The target is a peptidase S53 activation domain-containing protein from unclassified Theionarchaea.

Target sequence: MKKFEEISAEVILKSQSGRSLADTDVITAENIDEFMPTAETISEAKRHLQELGFTVVQSGVTLTIMGKLERFKEVFKVEMTLEKDEQTGNVAVHSEGESVIPDSLKNVVENVVFLGPPELF

Starting minibinder, the first baseline: SELNYVELYKENNRLILRFTVDGKTYTLYYDFVEFGRLYLKSEDGKVTAILIAIKKDKFLIYIYLDGKQYIAVATLRRQ

Predicted starting complex, target first:
Amino acid sequence: MKKFEEISAEVILKSQSGRSLADTDVITAENIDEFMPTAETISEAKRHLQELGFTVVQSGVTLTIMGKLERFKEVFKVEMTLEKDEQTGNVAVHSEGESVIPDSLKNVVENVVFLGPPELF
Amino acid sequence: SELNYVELYKENNRLILRFTVDGKTYTLYYDFVEFGRLYLKSEDGKVTAILIAIKKDKFLIYIYLDGKQYIAVATLRRQ
């Protein structure tokens, strides 16, 4: 496959408490608020991501963004390649190293995560 | 109502989410992916879940059962 399509990523936002979803094993109705970003964090992250050329397609505890592969590589300084599953048509992203969060996002973004379909991971 | 015994694993290349609510065990199977989020459902389609990756093999999970939302995190157990 040589066609370039937009890919998606999940943006993990910094929580108001400083606790990370990545580091917790248990979420309850009583502790979920500790992992929530503030409305201001969500709004600031969305604005900066849009200025960097991404489309925000869903908002919540995380943001789902879309953009071209080369844009992700440029902004987050990550090496990535695409693999298409010819049976399903789904696209997996293979990345090397950790994403580098640009200065404009450092106060609001904890991480950016790329996920392929389950048949490829 | 409490959500218990959340397990996320692959069996025969099939992603499965299993959990218990009020003593009943539910099994959900991968349905489709959209915008990098995984959508799972029970065989009868009445129970659904959304899986959102938060790091390698670790997911934030929203479960929709009987008009209620449950939230969990789970690590994919490889077999």

All structures and binding changes described here are predictions of a computational model, not experimental observations.

## Mutant 1: K10V

The binder's K10, on strand 1, hydrogen-bonds to the backbone of target P118 and F121. Once K10V is made, the binder is predicted to grip the target more loosely than the baseline does. V10 makes no lasting contact, probably because valine is short and has no side-chain hydrogen-bond donor. Lysine is retained.

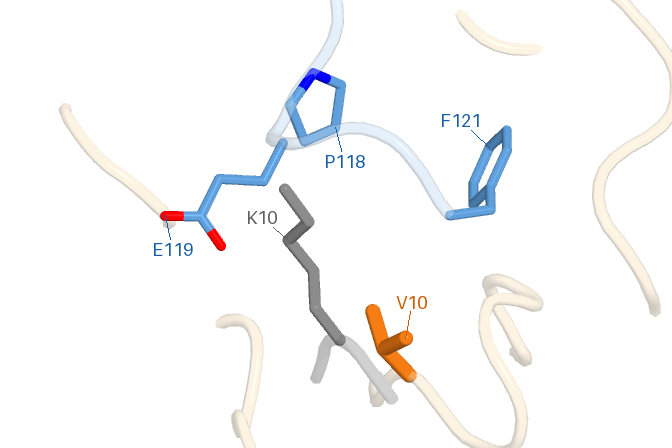
K10V near target P118, E119 and F121, with the old side chain gray, the new one orange and target residues blue. Only one of the repeated predictions is pictured each time, with dashes for its possible hydrogen bonds; the description keeps to bonds found in a majority of the models.

## Mutant 2: N13K+G36A

Both binder positions lie in loops: N13 has no steady partner, while G36 forms a backbone hydrogen bond to target S8. Carrying N13K+G36A, the binder shows improved predicted binding and becomes the baseline. K13 also lacks a partner, whereas A36 trades the hydrogen bond for packing against target S8 and A9. Its methyl group may fill a small gap, although the two mutations are not tested separately.

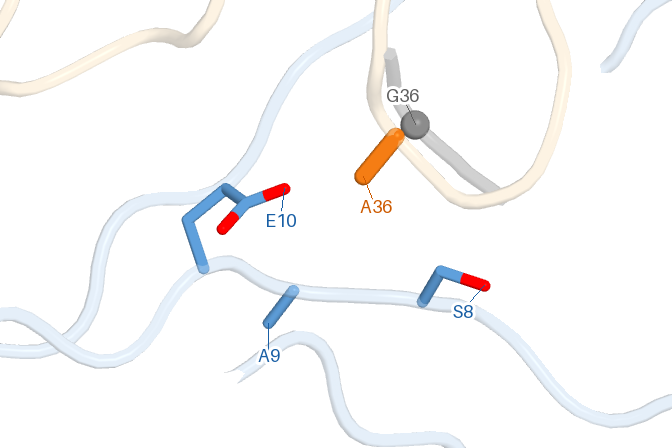
G36A beside target S8, A9 and E10.

## Mutant 3: A36G+F59W

The binder's A36 rests against target S8 and A9, and F59, on strand 6, against target L115. Computed affinity following A36G+F59W decreases sharply, so the baseline stands. Glycine recovers its hydrogen bond but gives up the packing, and W59 only grazes L115. The missing methyl, an ill-fitting indole ring or both could be responsible.

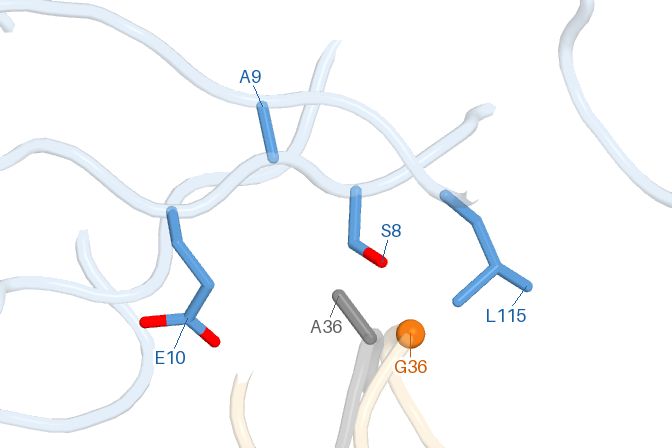
A36G beside target S8, A9, E10 and L115.

## Mutant 4: K24R+A53P

The binder's K24, on strand 3, makes no steady contact, and A53, on strand 5, touches target L115. Given K24R+A53P, the variant is expected to surpass the baseline in binding, and both mutations are carried forward. R24 remains unengaged, but P53 meets target E10 and V113 as well as L115. Elsewhere, binder Y30 gains a hydrogen bond to target N90, and binder K10 shifts its backbone bond from target F121 to E119. Proline's compact, rigid ring plausibly suits this largely nonpolar patch, though its contribution is not isolated.

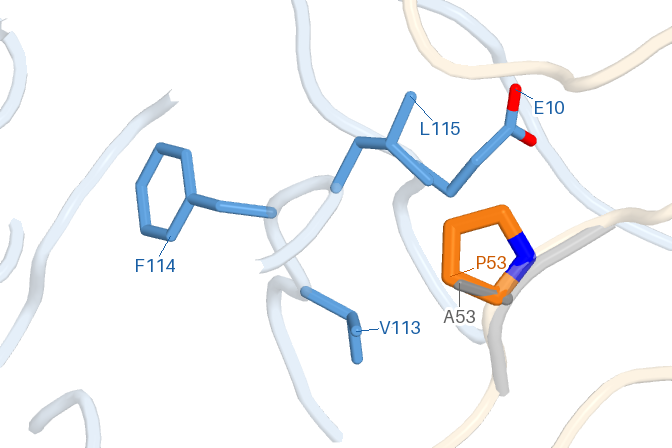
A53P against target E10, V113, F114 and L115.

## Mutant 5: K10W+A36Q

The binder's K10 now bonds to the backbone of target E119, while A36 adjoins target S8 and A9. Our model suggests that K10W+A36Q severely hinders recognition of the target, and neither mutation is kept. W10 lies against target F121 without lysine's hydrogen bond. Q36 leaves A9 and bonds to the backbone of target L115. Losing the lysine and crowding alanine's site may both contribute.

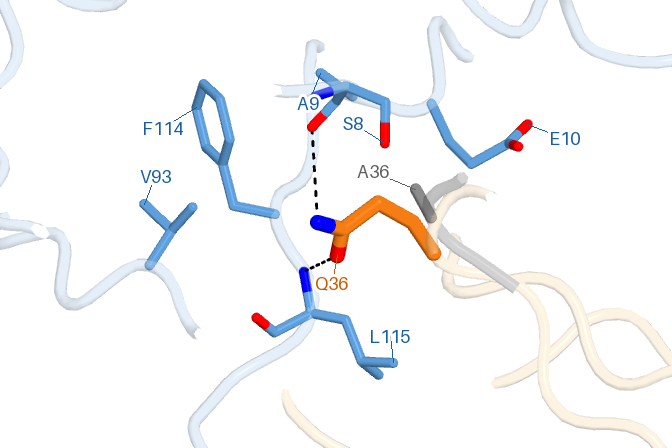
A36Q among target S8, A9, E10, V93, F114 and L115.

## Mutant 6: A36R

Here only the binder's A36, nestled against target S8 and A9, changes. With A36R, the modelled grip is far looser than that of the baseline, which is retained. R36 reaches target L115 and the backbone of V91, while binder K10 loses its bond to target E119, and binder Y30 and V33 part from target N90. Arginine seems too long for the site, making new contacts at the expense of established ones.

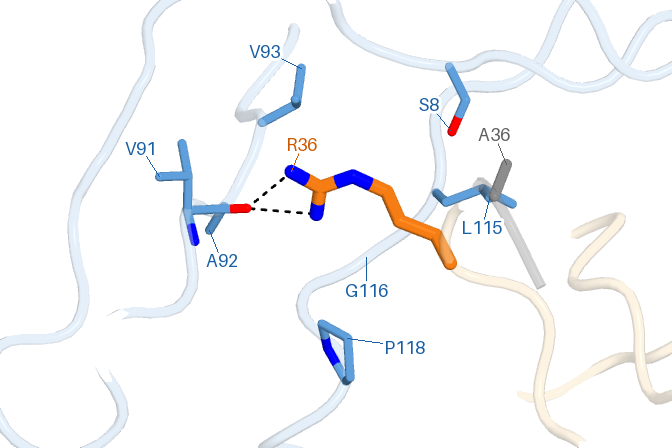
A36R among target S8, V91, V93 and L115.

## Mutant 7: A36R+V73A

The binder's A36 contacts target S8 and A9, and V73, on strand 7, contacts target I27. Carrying A36R+V73A, the binder is greatly impaired in predicted binding, and the pair is discarded. A73 still touches I27. R36 meets target S8, V93 and L115, and the same links to target E119 and N90 disappear. Since A36R alone causes a large loss, it is the likelier cause.

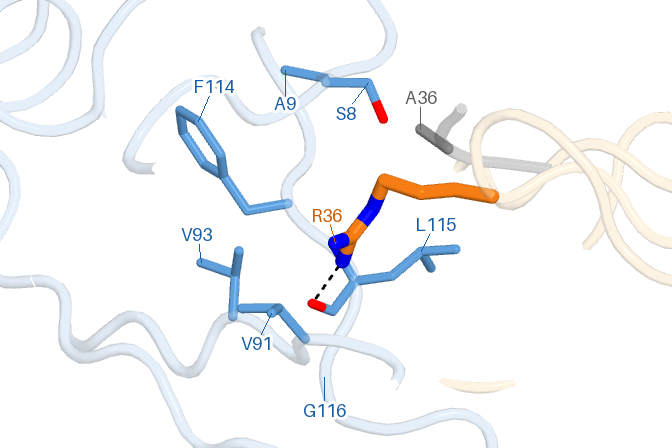
A36R beside target S8, V93 and L115.

## Mutant 8: R37L+I71L

The binder's R37, on strand 4, forms a salt bridge with target E10 and hydrogen bonds to T62 and T64. Binder I71, on strand 7, touches target T28, A29 and I32. Predicted affinity following R37L+I71L is roughly maintained, and the baseline stays. L37 keeps only packing against E10, while L71 adds target I27 to isoleucine's partners. Either arginine's polar bonds contribute little overall, or L71 compensates for them.

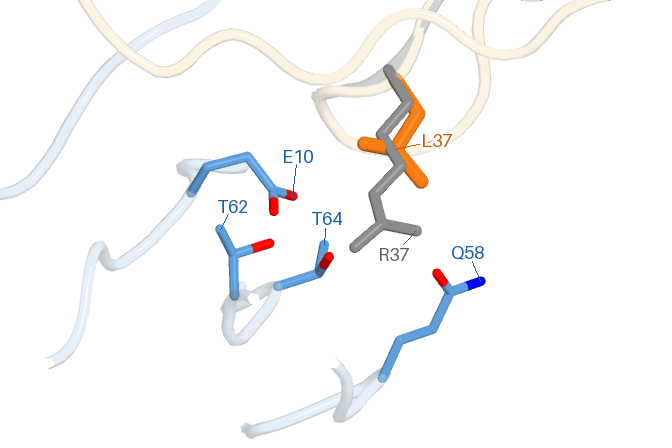
R37L near target E10, Q58, T62 and T64.

## Mutant 9: P53V+F59L

The binder's P53 sits against target E10, V113 and L115, whereas F59 now only brushes L115. Given P53V+F59L, the variant is expected to fall far short of the baseline in binding and is set aside. V53 retains only V113, L59 has no lasting partner, and binder L38 also loses L115. Poorer coverage of this hydrophobic patch is a reasonable explanation, but cannot be assigned to either mutation alone.

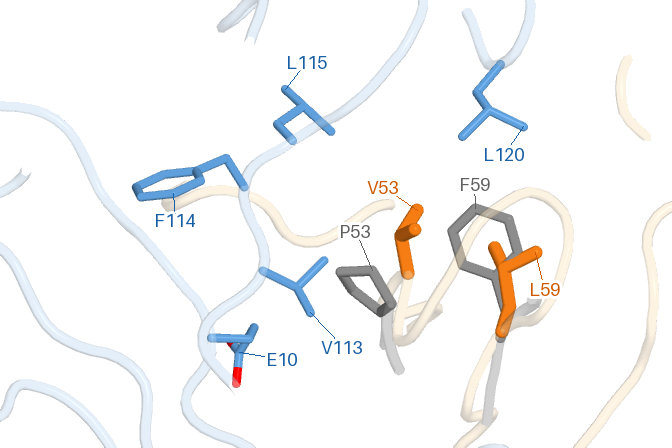
P53V+F59L near target E10, V113 and L115.

## Mutant 10: I52T+L60F

The binder's I52, on strand 5, leans against target E10, and L60, on strand 6, against target L21, I27 and V61. Our model suggests that I52T+L60F hinders recognition, so the baseline is unchanged. T52 touches E10 and target T62, while F60 exchanges I27 for target I32. Binder R37 loses its links to E10 and T62. A smaller, polar residue beside a bulkier ring may fit this surface less closely.

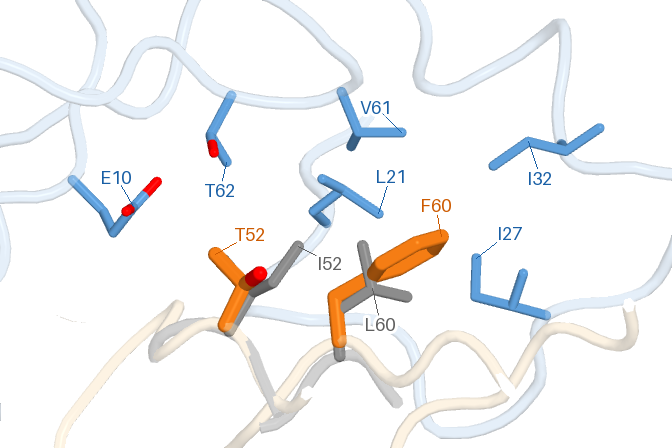
I52T+L60F near target E10, L21, I27, I32, V61 and T62.

## Mutant 11: V73A

The binder's V73, which touches target I27, is now shortened on its own. Once V73A is made, the binder is predicted to hold the target more tightly, and it becomes the baseline. A73 preserves the contact, while binder L60 moves from I27 to target I32. The smaller side chain may let the surfaces settle together, although the contacts do not clearly explain the gain. The result also points to A36R as the liability in mutant 7.

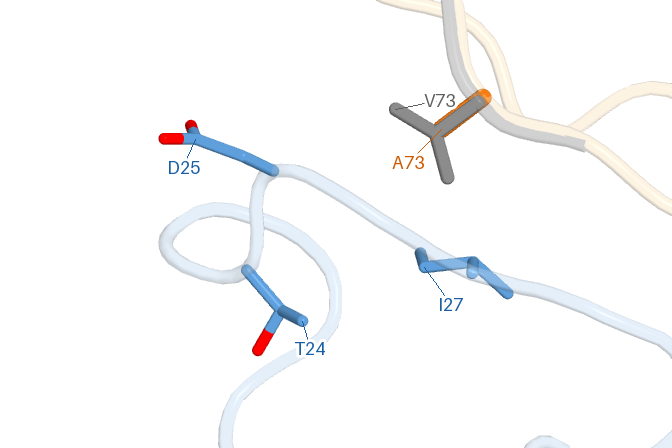
V73A near target T24, D25 and I27.

## Mutant 12: L38F+L60A

The binder's L38, on strand 4, contacts target L115 and F121, and L60 contacts target L21 and I32. Carrying L38F+L60A, the binder is heavily impaired in computed binding, and both leucines are retained. F38 keeps only L115, and A60 has no steady contact. Two hydrophobic patches are probably left less well filled, with each mutation's share unknown.

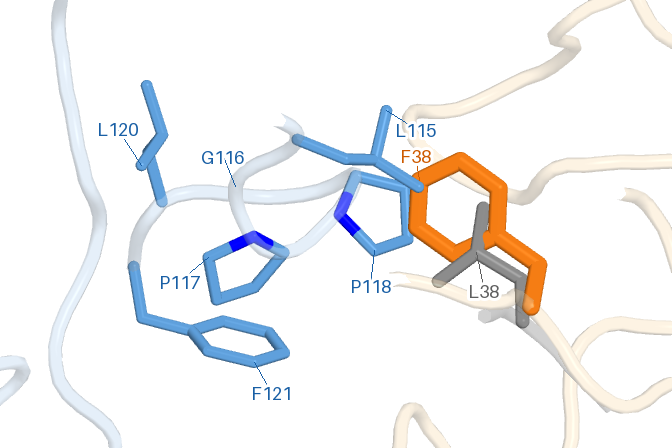
L38F near target L115, L120 and F121.

## Mutant 13: L15W

The binder's L15, on strand 2, rests against target L120. Modelled affinity following L15W stays near that of the baseline, so the mutation is not adopted. W15 lies against target F121 instead, apparently exchanging one hydrophobic contact for another of similar worth.

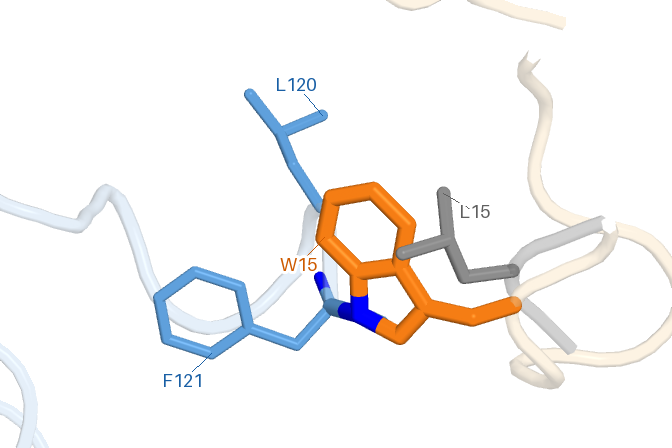
L15W beside target L120 and F121.

## Mutant 14: A36M+A73Y

Both binder alanines are enlarged: A36, beside target S8 and A9, and A73, beside target I27. Given A36M+A73Y, the variant is expected to bind far more weakly than the baseline and is dropped. The model cannot place it reliably on the target, so new contacts cannot be described. Crowding would agree with earlier results at both positions, but remains conjecture.

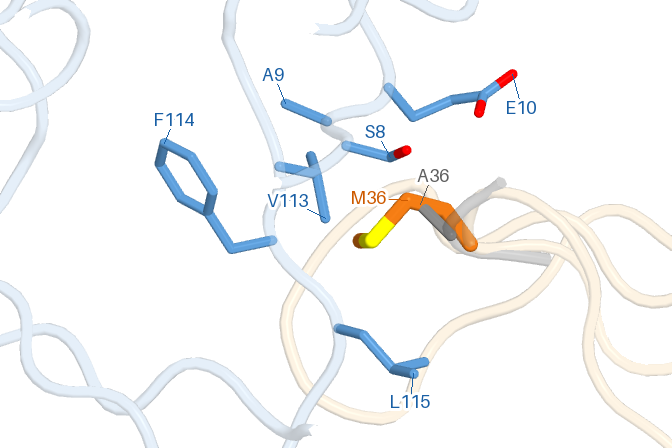
A36M with target S8, A9, E10 and L115.

## Mutant 15: I52T

The binder's I52, lying against target E10, is replaced alone. Our model suggests that I52T weakens recognition, and isoleucine stays. T52 still touches E10, but binder R37 loses its hydrogen bonds to target T62 and T64. Isoleucine's nonpolar bulk may support the local packing. This mutation could by itself account for the loss in mutant 10.

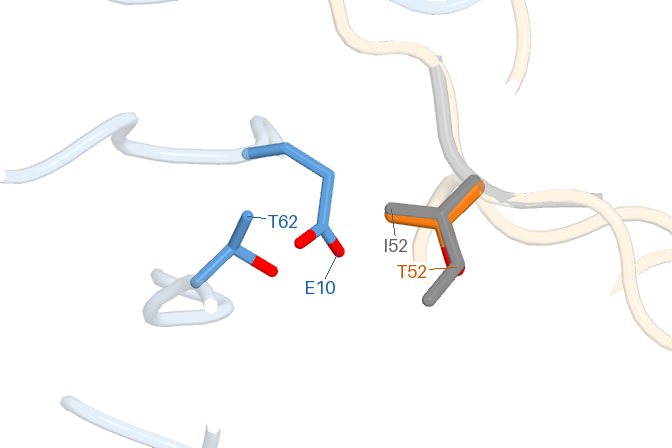
I52T beside target E10 and T62.

## Mutant 16: R37E

This mutation reverses the charge of binder R37, which pairs with target E10 and bonds to T62 and T64. With R37E, the predicted grip is about as tight as that of the baseline, which remains in place. E37 brings a like charge near E10 but hydrogen-bonds to target Q58, and binder V33, F35 and L38 gain contacts that may compensate. Together with mutant 8, this suggests that the salt bridge is dispensable, and that disturbing R37 does not by itself explain the cost of I52T.

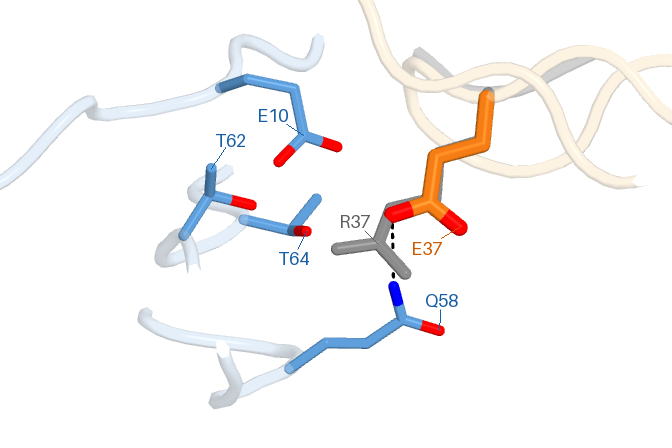
R37E near target E10, Q58, T62 and T64.

## Mutant 17: I52H+L60F

The binder's I52 adjoins target E10, and L60 adjoins target L21 and I32. Carrying I52H+L60F, the binder is much impaired in predicted binding, and the baseline is kept. H52 hydrogen-bonds to E10, which loses its salt bridge to binder R37, and F60 leaves L21 for target I27 and V61. Like threonine, histidine may be a poor substitute for an aliphatic side chain, although L60F could share the cost.

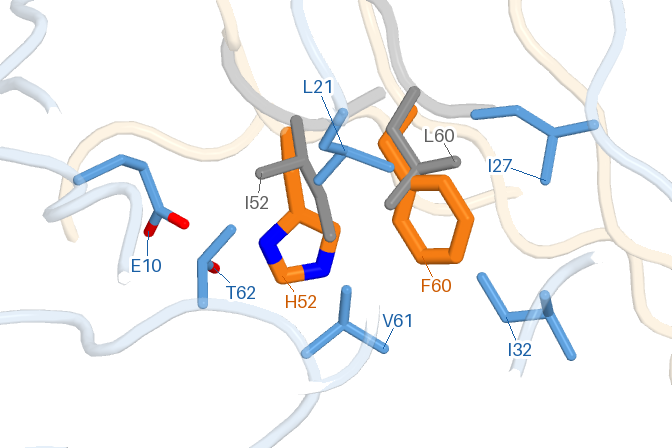
I52H+L60F near target E10, L21, I27, I32, V61 and T62.

## What the target wants from a binder

The best design is mutant 11, which carries N13K+K24R+G36A+A53P+V73A. Its interface is modelled with confidence, and its predicted binding is far stronger than that of the starting design.

Final sequence: SELNYVELYKENKRLILRFTVDGRTYTLYYDFVEFARLYLKSEDGKVTAILIPIKKDKFLIYIYLDGKQYIAAATLRRQ

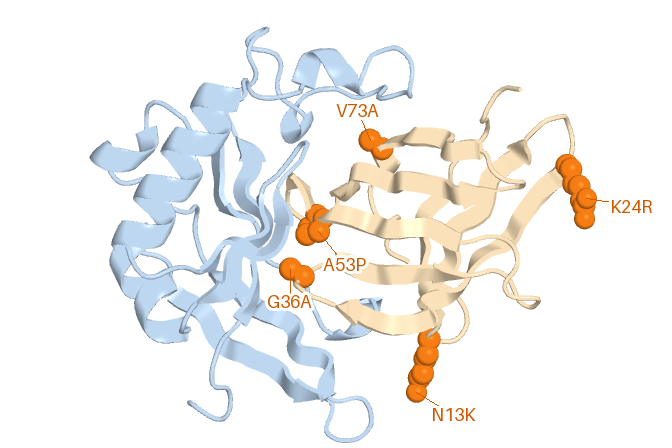
The final complex, with the target pale blue, the binder pale orange and side chains that differ from the start as orange spheres.

The predictions favor compact, closely fitting nonpolar side chains. On the binder, these are alanine at 36 against target S8 and A9, proline at 53 against E10 and V113, isoleucine at 52 beside E10, and alanine at 73 against I27. Leucines at binder positions 38 and 60 cover target L115 and F121, and L21 and I32, respectively. Lysine is favored at binder position 10, where it reaches the backbone near the target's C-terminus. The evidence for positions 38, 53 and 60 comes only from paired mutations. Binder F35, against target V57 and M66, and I54, against I12 and L21, also contribute contacts but are untested.

Binder positions 15 and 37 appear tolerant, as does leucine at 71. The predictions argue against long side chains at 36, polar ones at 52 and the loss of lysine at 10. They also give little reason to add bulk or hydrogen bonds where these would displace existing packing.